Biochemist: The target is a thioesterase domain-containing protein from Pseudomonadota. These are the two sequences.

Target: MAVESCENRHARLRLDVDHTHLSPGGTVSRPTMMLLADTAVYAAILSTMGAVVLSVTTNLNINFLRKPEPHRSLFGESKLMKVGKRLIVGKVIIYSEHDQEPVAHATCKYSIPPEPISSQDRC

Starting binder: SIFPVDPEELIAAFEEMLKDEEGFTIEDFIKEMEDDDDNYNMNLNPDSPGYKKYQKAKAKSFIELLKNQ

Structure prediction before any mutation:
Amino acid sequence: MAVESCENRHARLRLDVDHTHLSPGGTVSRPTMMLLADTAVYAAILSTMGAVVLSVTTNLNINFLRKPEPHRSLFGESKLMKVGKRLIVGKVIIYSEHDQEPVAHATCKYSIPPEPISSQDRC
Amino acid sequence: SIFPVDPEELIAAFEEMLKDEEGFTIEDFIKEMEDDDDNYNMNLNPDSPGYKKYQKAKAKSFIELLKNQ
């Protein structure tokens, strides 16, 4: 999976689907889509915070709207809805390549630990 | 790097979190999910074994993402 773009409170990830991402029935697995969504939110967190942050996922709620074609790339587009001291809330929309209709929609919550990993490493 | 952080430092932090733990995939965590459900709600309790396993699977995937930048 690769980062296509990231900026303040936004990220877009691409997943090039291969056989490891497929369920036994040959469809993109739901765990694959959940991981893409969670990672897309985390990429937006890193783009926003400007420091190394080991924030952790505490909740992921996902709606599976349409089954993506297994031979097309998936895109996770994330936006941070809230950036608090201890809580981050983000949303993700997953798209299939060449399809304008969403395949999934997720809300994700992250917890920020009280100890920032390291702010001194930037200088 | 496309992130405003040092990718080598971030990789090192994730590798420290993973030290000597057994491999685990997100599929192992969610294998009880029904195929025909159109919603899934995952709550991660820090005190449960499933929490630690999920965070490890995510860390491994994100390390690969950072290395491919």

Every structure and every ranking we discuss is computed, and none of it has been measured at the bench. The first edit is D35N. Asp35 sits in the loop before the binder's first strand, and its backbone hydrogen-bonds to the target's Arg30. What does the variant do?

Structural biologist: It ranks level with the starting design, which therefore remains the best design so far. Asn35 keeps the same backbone hydrogen bond to Arg30. The side chain's charge seems to matter little here, probably because the contact runs through the backbone. Elsewhere, the binder's Tyr51 no longer packs against the target's Val56.

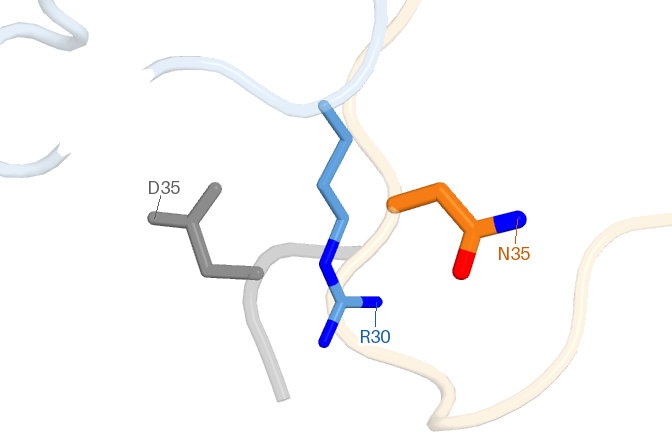
Close-up of D35N beside the target's Arg30, with the old side chain in gray, the new one in orange and the target residue in blue. In every panel, a dashed line is a polar contact in that particular model; the text goes by what most predictions agree on, which may be fewer bonds.

Biochemist: Next come two edits together, E34M and L44I. Glu34 is in the same loop, with a backbone hydrogen bond to Arg30. Leu44, in strand 1, packs on the target's Thr57 and Thr58 and pairs with Thr58 through the backbone. How does the pair fare?

Structural biologist: By the score it is inferior, so the starting design stays. The prediction doesn't settle on a reliable placement of this binder, so there are no new contacts to interpret. Nor can we say which edit is responsible.

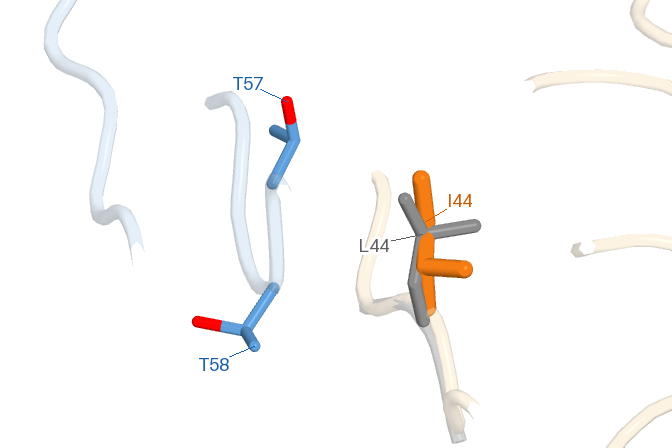
Close-up of L44I, with the target's Thr57 and Thr58 drawn.

Biochemist: Then Y40A with L65R. Tyr40, in strand 1, packs on the target's Met34 and pairs with Ile62 through the backbone. Leu65, near the end of helix 3, packs on the target's Met1, Ala2 and Val3. What happens?

Structural biologist: This variant ranks much lower, and again the modelled placement can't be trusted. One edit strips away an aromatic ring, and the other puts a positive charge where a greasy side chain met nonpolar neighbors. Either could plausibly hurt, but the pair doesn't tell us how to divide the blame. The starting design still leads.

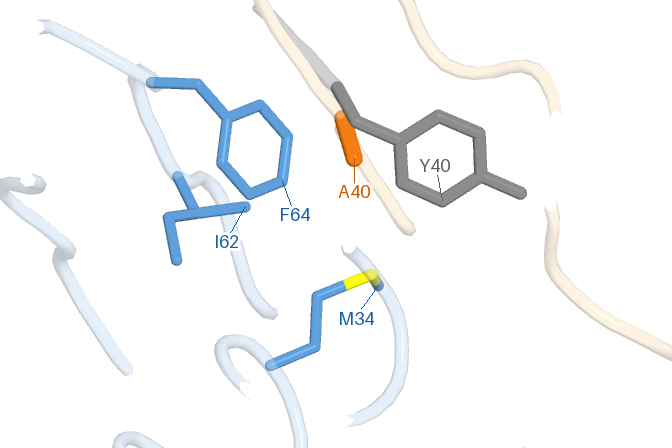
Close-up of Y40A, with the target's Met34, Ile62 and Phe64 drawn.

Biochemist: F62M is a single edit in helix 3. Phe62 packs on the target's Thr39, Tyr42 and Leu46. What does methionine do there?

Structural biologist: It makes the variant far superior by the score, so Met62 is carried forward in a new best design. Oddly, Met62 itself packs only on Tyr42. Leu65 gains the target's Leu13, while Met33 loses Met34, and Tyr51 and Gln55 both lose Val56. The contact list doesn't explain so large a gain. A slimmer, more flexible side chain may simply fit better, but that is a guess.

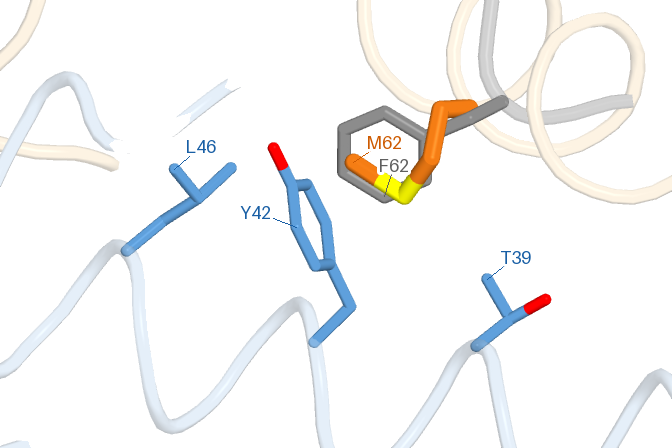
Close-up of F62M, with the target's Thr39, Tyr42 and Leu46 drawn.

Biochemist: On that background, E27D and L65I come together. Glu27, in helix 2, packs on the target's Thr20. Leu65 now touches Met1, Ala2, Val3 and Leu13. Where does this one land?

Structural biologist: Lower than the best design so far, which is unchanged. Asp27 hardly reaches Thr20, as its shorter side chain might suggest. Ile65 keeps Met1 and Val3 but loses Ala2 and Leu13. The binder's Phe3 also lets go of the target's Val3, Leu10 of Leu46, and Lys58 of its packing on Asp38. The two edits can't be separated here.

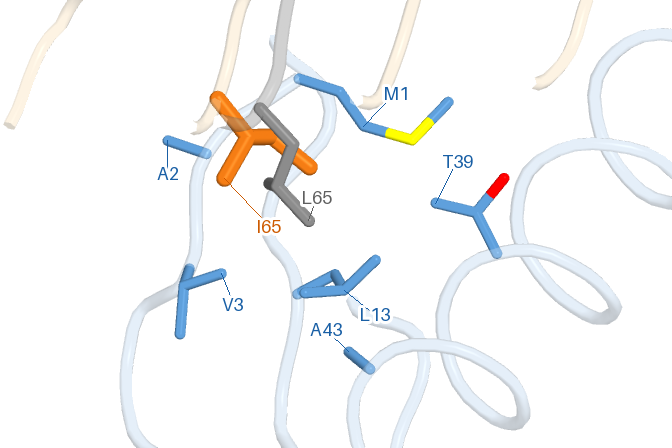
Close-up of L65I, made alongside E27D, with the target's Met1, Ala2, Val3, Leu13, Thr39 and Ala43 drawn.

Biochemist: So take L65I by itself, with Leu65 starting from the same four contacts. What then?

Structural biologist: The single edit is inferior too, so this change costs something on its own. Ile65 packs only on Met1. Phe3 again loses the target's Val3, and Leu10 loses Leu46, although Asp35 gains a backbone hydrogen bond to Arg30. Isoleucine is as greasy as leucine but branches closer to the backbone, so shape is the likelier problem. The best design keeps Leu65.

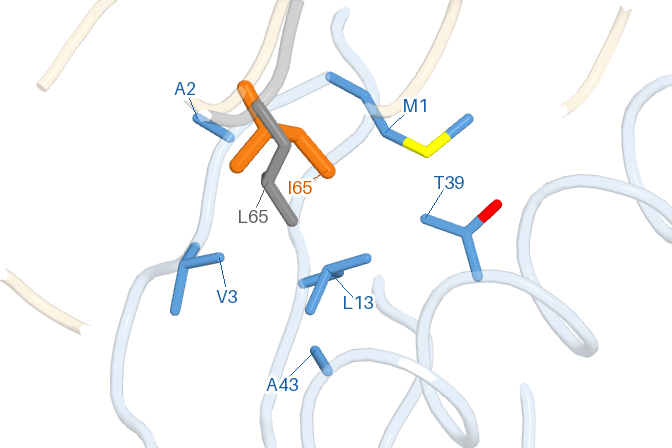
Close-up of L65I alone, with the target's Met1, Ala2, Val3, Leu13, Thr39 and Ala43 drawn.

Biochemist: Now E27Q with L65I. Glu27 packs on Thr20, and Leu65 has its usual four partners. Does glutamine change the picture?

Structural biologist: Not in the ranking, which is again lower than that of the best design so far. Gln27 still packs on Thr20 and adds a hydrogen bond to it, while Ile65 is left with Met1 alone. Since L65I loses ground by itself, it may account for this result, but Gln27 remains unjudged on its own.

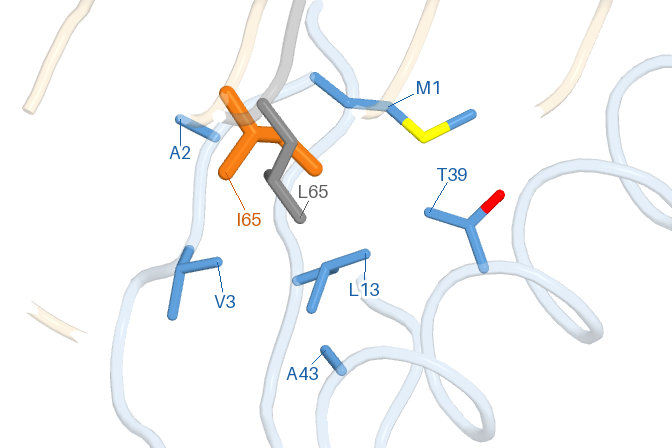
Close-up of L65I, made alongside E27Q, with the target's Met1, Ala2, Val3, Leu13, Thr39 and Ala43 drawn.

Biochemist: K58R moves to the middle of helix 3. Lys58 forms a salt bridge with the target's Asp38, hydrogen-bonds to Thr57 and Tyr110, and packs on Asp38, Tyr42 and Tyr110. Can arginine stand in?

Structural biologist: The variant ranks lower, so lysine stays. Arg58 retains the salt bridge and the packing on Tyr42, but the hydrogen bonds to Thr57 and Tyr110 are gone. Positive charge alone doesn't appear to be enough; arginine's larger head group probably suits this spot less well.

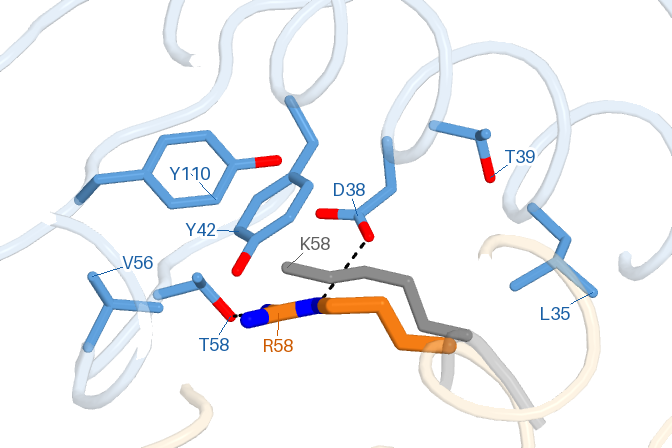
Close-up of K58R, with the target's Leu35, Asp38, Thr39, Tyr42, Val56, Thr58 and Tyr110 drawn.

Biochemist: M33F is in the loop before strand 1, where Met33 packs on the target's Pro31. What does phenylalanine bring?

Structural biologist: No real change in rank, so the best design so far keeps Met33. Phe33 holds on to Pro31 and adds packing on Met34. That extra nonpolar contact doesn't translate into a better score here.

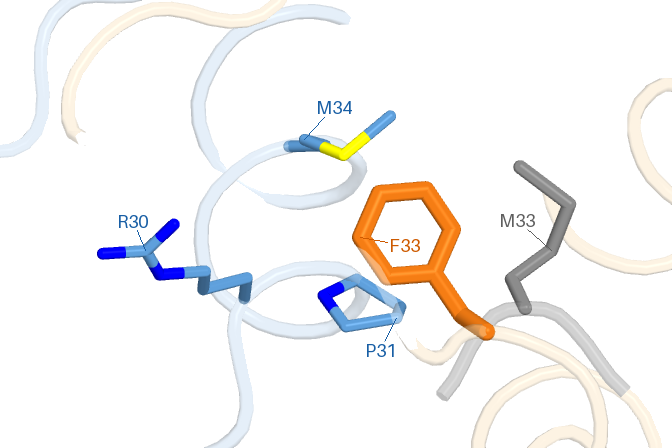
Close-up of M33F, with the target's Arg30, Pro31 and Met34 drawn.

Biochemist: N68D is near the binder's C-terminal end. Asn68's side chain hydrogen-bonds to the backbone of the target's Met1. How does aspartate do?

Structural biologist: It is inferior by the score, and Asn68 is retained. Asp68 only just reaches Met1, and the hydrogen bond disappears. The likely reason is the swap of a neutral amide for a negative charge.

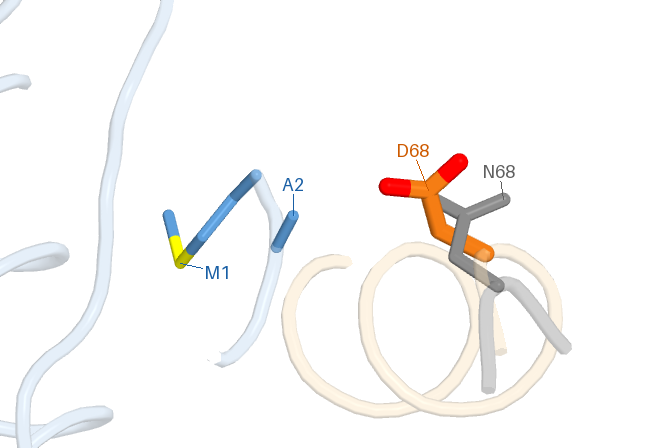
Close-up of N68D, with the target's Met1 and Ala2 drawn.

Biochemist: Two edits again: Y40V and Y51H. In the current best design, Tyr40 pairs with the target's Phe64 through the backbone. Tyr51, in helix 3, hydrogen-bonds to the backbone of Thr57. What is the result?

Structural biologist: The double variant ranks lower, and neither edit is kept. Val40 packs on Met34 and Phe64 and pairs with Ile62 through the backbone, so that position stays engaged. His51 has no lasting contact with the target, and Asn41 loses its hydrogen bond to Asn61. The visible loss is at position 51, but without single variants the cause stays open.

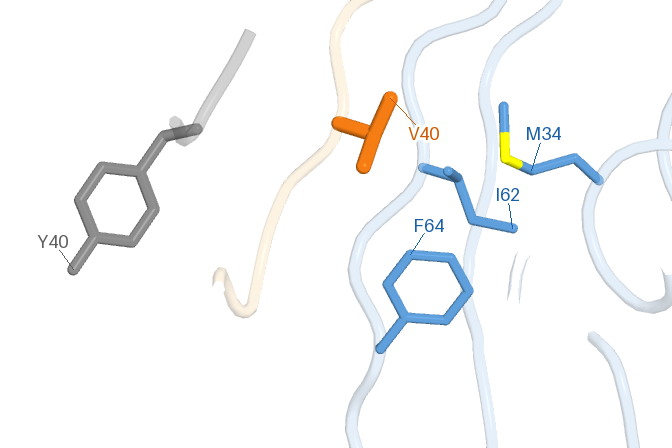
Close-up of Y40V, with the target's Met34, Ile62 and Phe64 drawn.

Biochemist: F14V is a single edit in helix 1, where Phe14 packs on the target's Tyr42. Is valine sufficient?

Structural biologist: Apparently not, as the variant is inferior and Phe14 stays. Val14 makes no lasting contact with the target. It is smaller and has no ring to set against Tyr42, which probably explains the loss.

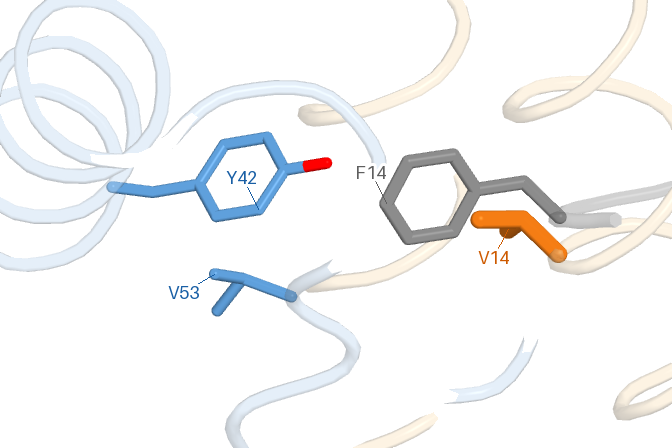
Close-up of F14V, with the target's Tyr42 and Val53 drawn.

Biochemist: M33F returns, this time with D36P. Met33 packs on Pro31, and Asp36, in the same loop, has only a marginal contact with Arg30. What does the combination do?

Structural biologist: It ranks higher, and both edits carry forward into a new best design. Phe33 packs on Pro31 and Met34. Pro36 packs on Arg30 and Phe64, and its backbone hydrogen-bonds to Arg30. M33F made no difference alone, so the gain depends on D36P, either by itself or in partnership with Phe33. D36P isn't tested singly, so we can't tell which.

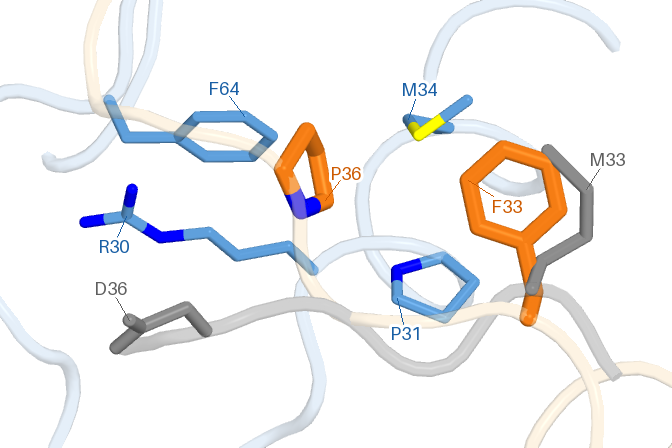
Close-up of M33F and D36P, with the target's Arg30, Pro31, Met34 and Phe64 drawn.

Biochemist: Back to helix 2 with E27L, on the new background. Glu27 packs on Thr20. What if it becomes greasy?

Structural biologist: The rank drops, and Glu27 stays. Leu27 still packs on Thr20, so the local contact doesn't explain the result. Farther away, Ser61 loses its hydrogen bond to the target's Thr39 and Met62 its packing there, though Asn39 gains a hydrogen bond to Asn63. Perhaps a nonpolar side chain is a poor trade for a charged one beside polar Thr20.

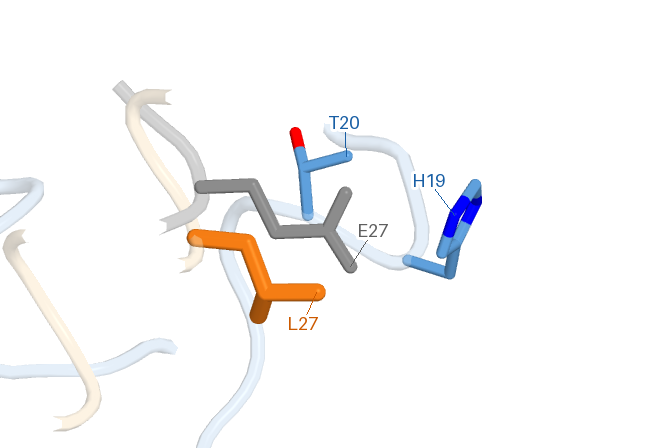
Close-up of E27L, with the target's His19 and Thr20 drawn.

Biochemist: L65I comes up alone once more, now with Phe33 and Pro36 in place. Leu65 still packs on Met1, Ala2, Val3 and Leu13. Does the new background matter?

Structural biologist: Isoleucine is inferior here as well, so Leu65 remains. It contacts only Met1. Phe3 loses the target's Val3, Pro4 loses Leu46 and Phe29 loses Leu35. The same inference holds: leucine's shape seems to reach this nonpolar patch better.

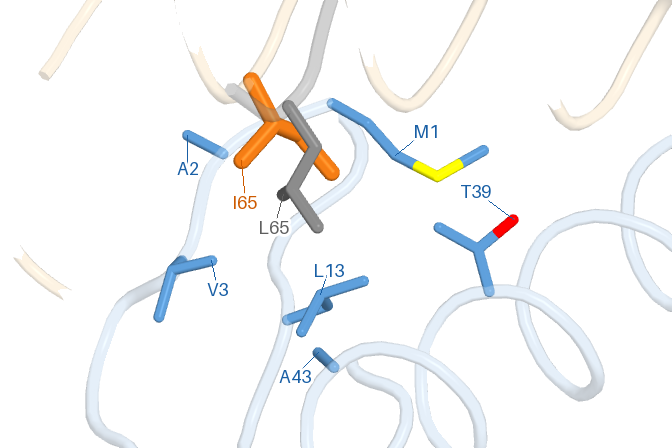
Close-up of L65I on the newer background, with the target's Met1, Ala2, Val3, Leu13, Thr39 and Ala43 drawn.

Biochemist: Next door is L66Y. Leu66 only grazes the target's Leu46. What does a large aromatic ring do there?

Structural biologist: The variant falls far below the best design so far, which stands. Yet Tyr66 does pack on Leu46, and Tyr54 gains Met34; the one listed loss is Asp35's packing on Arg30. These contacts don't account for so steep a drop. The bulk of tyrosine may disturb its surroundings, but nothing here shows that directly.

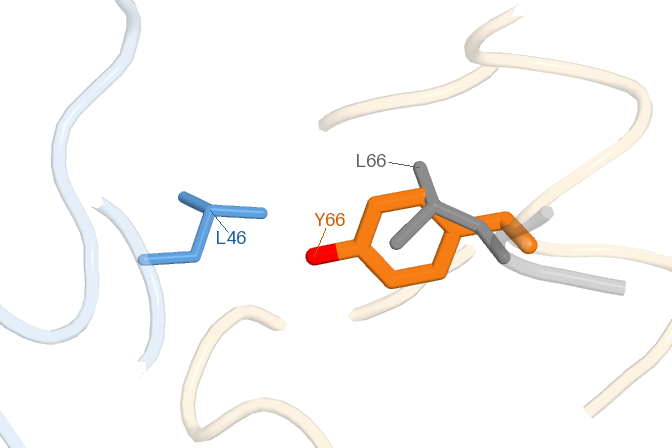
Close-up of L66Y, with the target's Leu46 drawn.

Biochemist: I2V joins L65I. Ile2, in the binder's first loop, packs on the target's Val3 and Cys6, and Leu65 has its four contacts. How does this pair rank?

Structural biologist: Lower, so both original residues stay. Val2 keeps Val3 but loses Cys6, in line with its smaller size, and Ile65 again holds only Met1. Phe29, Ser61 and Asn68 also lose contacts with Leu35, Thr39 and Met1. L65I is unfavorable alone, so I2V's own share is unknown.

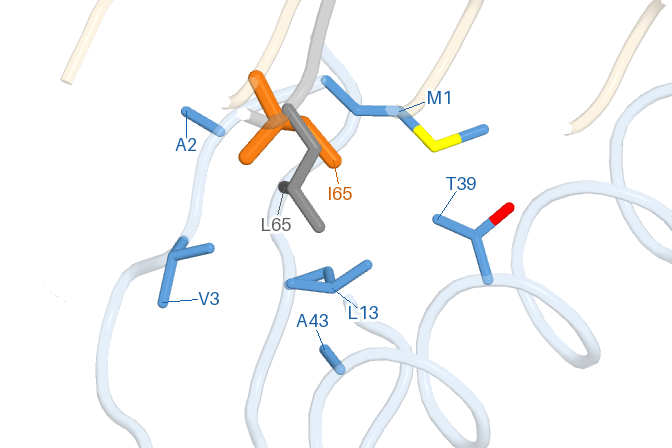
Close-up of L65I, made alongside I2V, with the target's Met1, Ala2, Val3, Leu13, Thr39 and Ala43 drawn.

Biochemist: K58Y tests the lysine differently. Lys58 has its salt bridge with Asp38, hydrogen bonds to Thr57 and Tyr110, and packing on Asp38 and Tyr42. Can a ring replace all that?

Structural biologist: The variant is inferior, and Lys58 stays. Tyr58 packs on Asp38 and Tyr42, but the salt bridge and both hydrogen bonds vanish. New packing by Phe14, Leu44 and Tyr54 doesn't make up for it. A neutral ring can't answer Asp38's negative charge, which is the simplest explanation.

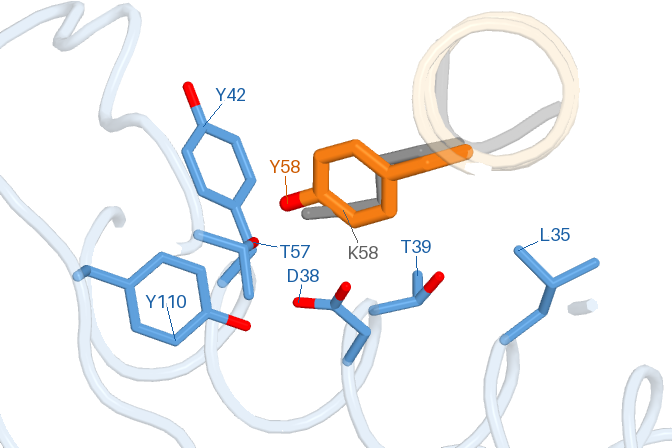
Close-up of K58Y, with the target's Leu35, Asp38, Thr39, Tyr42, Thr57 and Tyr110 drawn.

Biochemist: Then L10G with S61H. Leu10, in helix 1, packs on Leu46; Ser61, in helix 3, hydrogen-bonds to Thr39. What comes of these?

Structural biologist: A much lower rank, so neither is adopted. Gly10 has almost no contact left, just a faint one with Val53. His61 keeps the hydrogen bond to Thr39 and packs on Met1, Leu35 and Thr39. Losing leucine's whole side chain is a plausible cause, but the edits came together, so His61 isn't cleared.

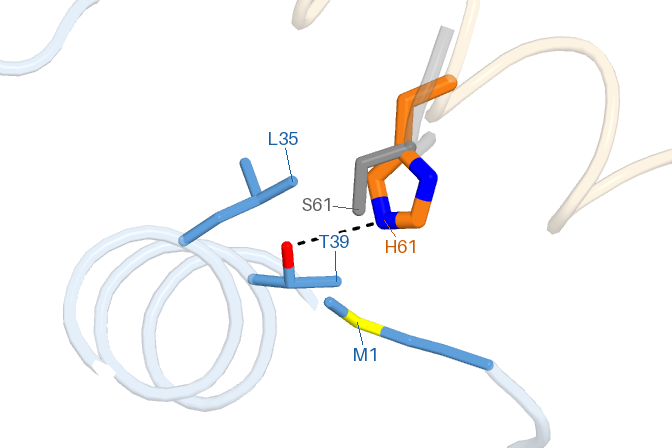
Close-up of S61H, with the target's Met1, Leu35 and Thr39 drawn.

Biochemist: Which design is the overall best, and how does it differ from the start?

Structural biologist: It is the starting binder with F62M, M33F and D36P, and it ranks far higher than the start, with a confidently predicted interface.

Final binder: SIFPVDPEELIAAFEEMLKDEEGFTIEDFIKEFEDPDDNYNMNLNPDSPGYKKYQKAKAKSMIELLKNQ

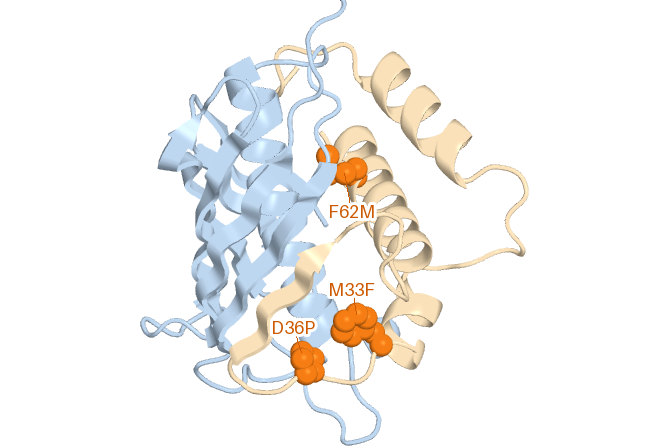
The whole final complex, with the target in pale blue, the binder in pale orange and the side chains that differ from the start as orange spheres.

Biochemist: What, then, does this target want from a binder?

Structural biologist: The predictions favor a nonpolar side chain of the right shape at position 65, facing the target's Met1, Ala2, Val3 and Leu13. Leucine suits it, and isoleucine ranks lower in every variant that includes it, twice as the only edit. At 58 they favor lysine, which combines a salt bridge to Asp38 with hydrogen bonds to Thr57 and Tyr110. Arginine keeps the charge but not those hydrogen bonds, and tyrosine loses both.

Biochemist: And the other positions?

Structural biologist: An aromatic at 14 suits Tyr42 better than valine does. A neutral amide at 68 suits the Met1 backbone better than aspartate. At 62, methionine is strongly preferred to phenylalanine, for reasons the contacts leave unclear. In the loop facing Arg30, Pro31, Met34 and Phe64, Phe33 and Pro36 work well together, while 35 tolerates either aspartate or asparagine. Strand 1 pairs with the target's strand through its backbone, and Asn41 and Asn43 add side-chain hydrogen bonds, although those two asparagines are never varied.

Biochemist: What should a designer avoid?

Structural biologist: Leucine at 27, where glutamate is preferred, and tyrosine at 66. Be cautious about removing the nonpolar side chains at 2, 10, 40 and 44, or placing a charge at 65; those edits rank lower, but only in combinations. And don't simply count contacts: Met62 makes fewer than Phe62 yet ranks far higher, while Tyr66 gains one and ranks far lower.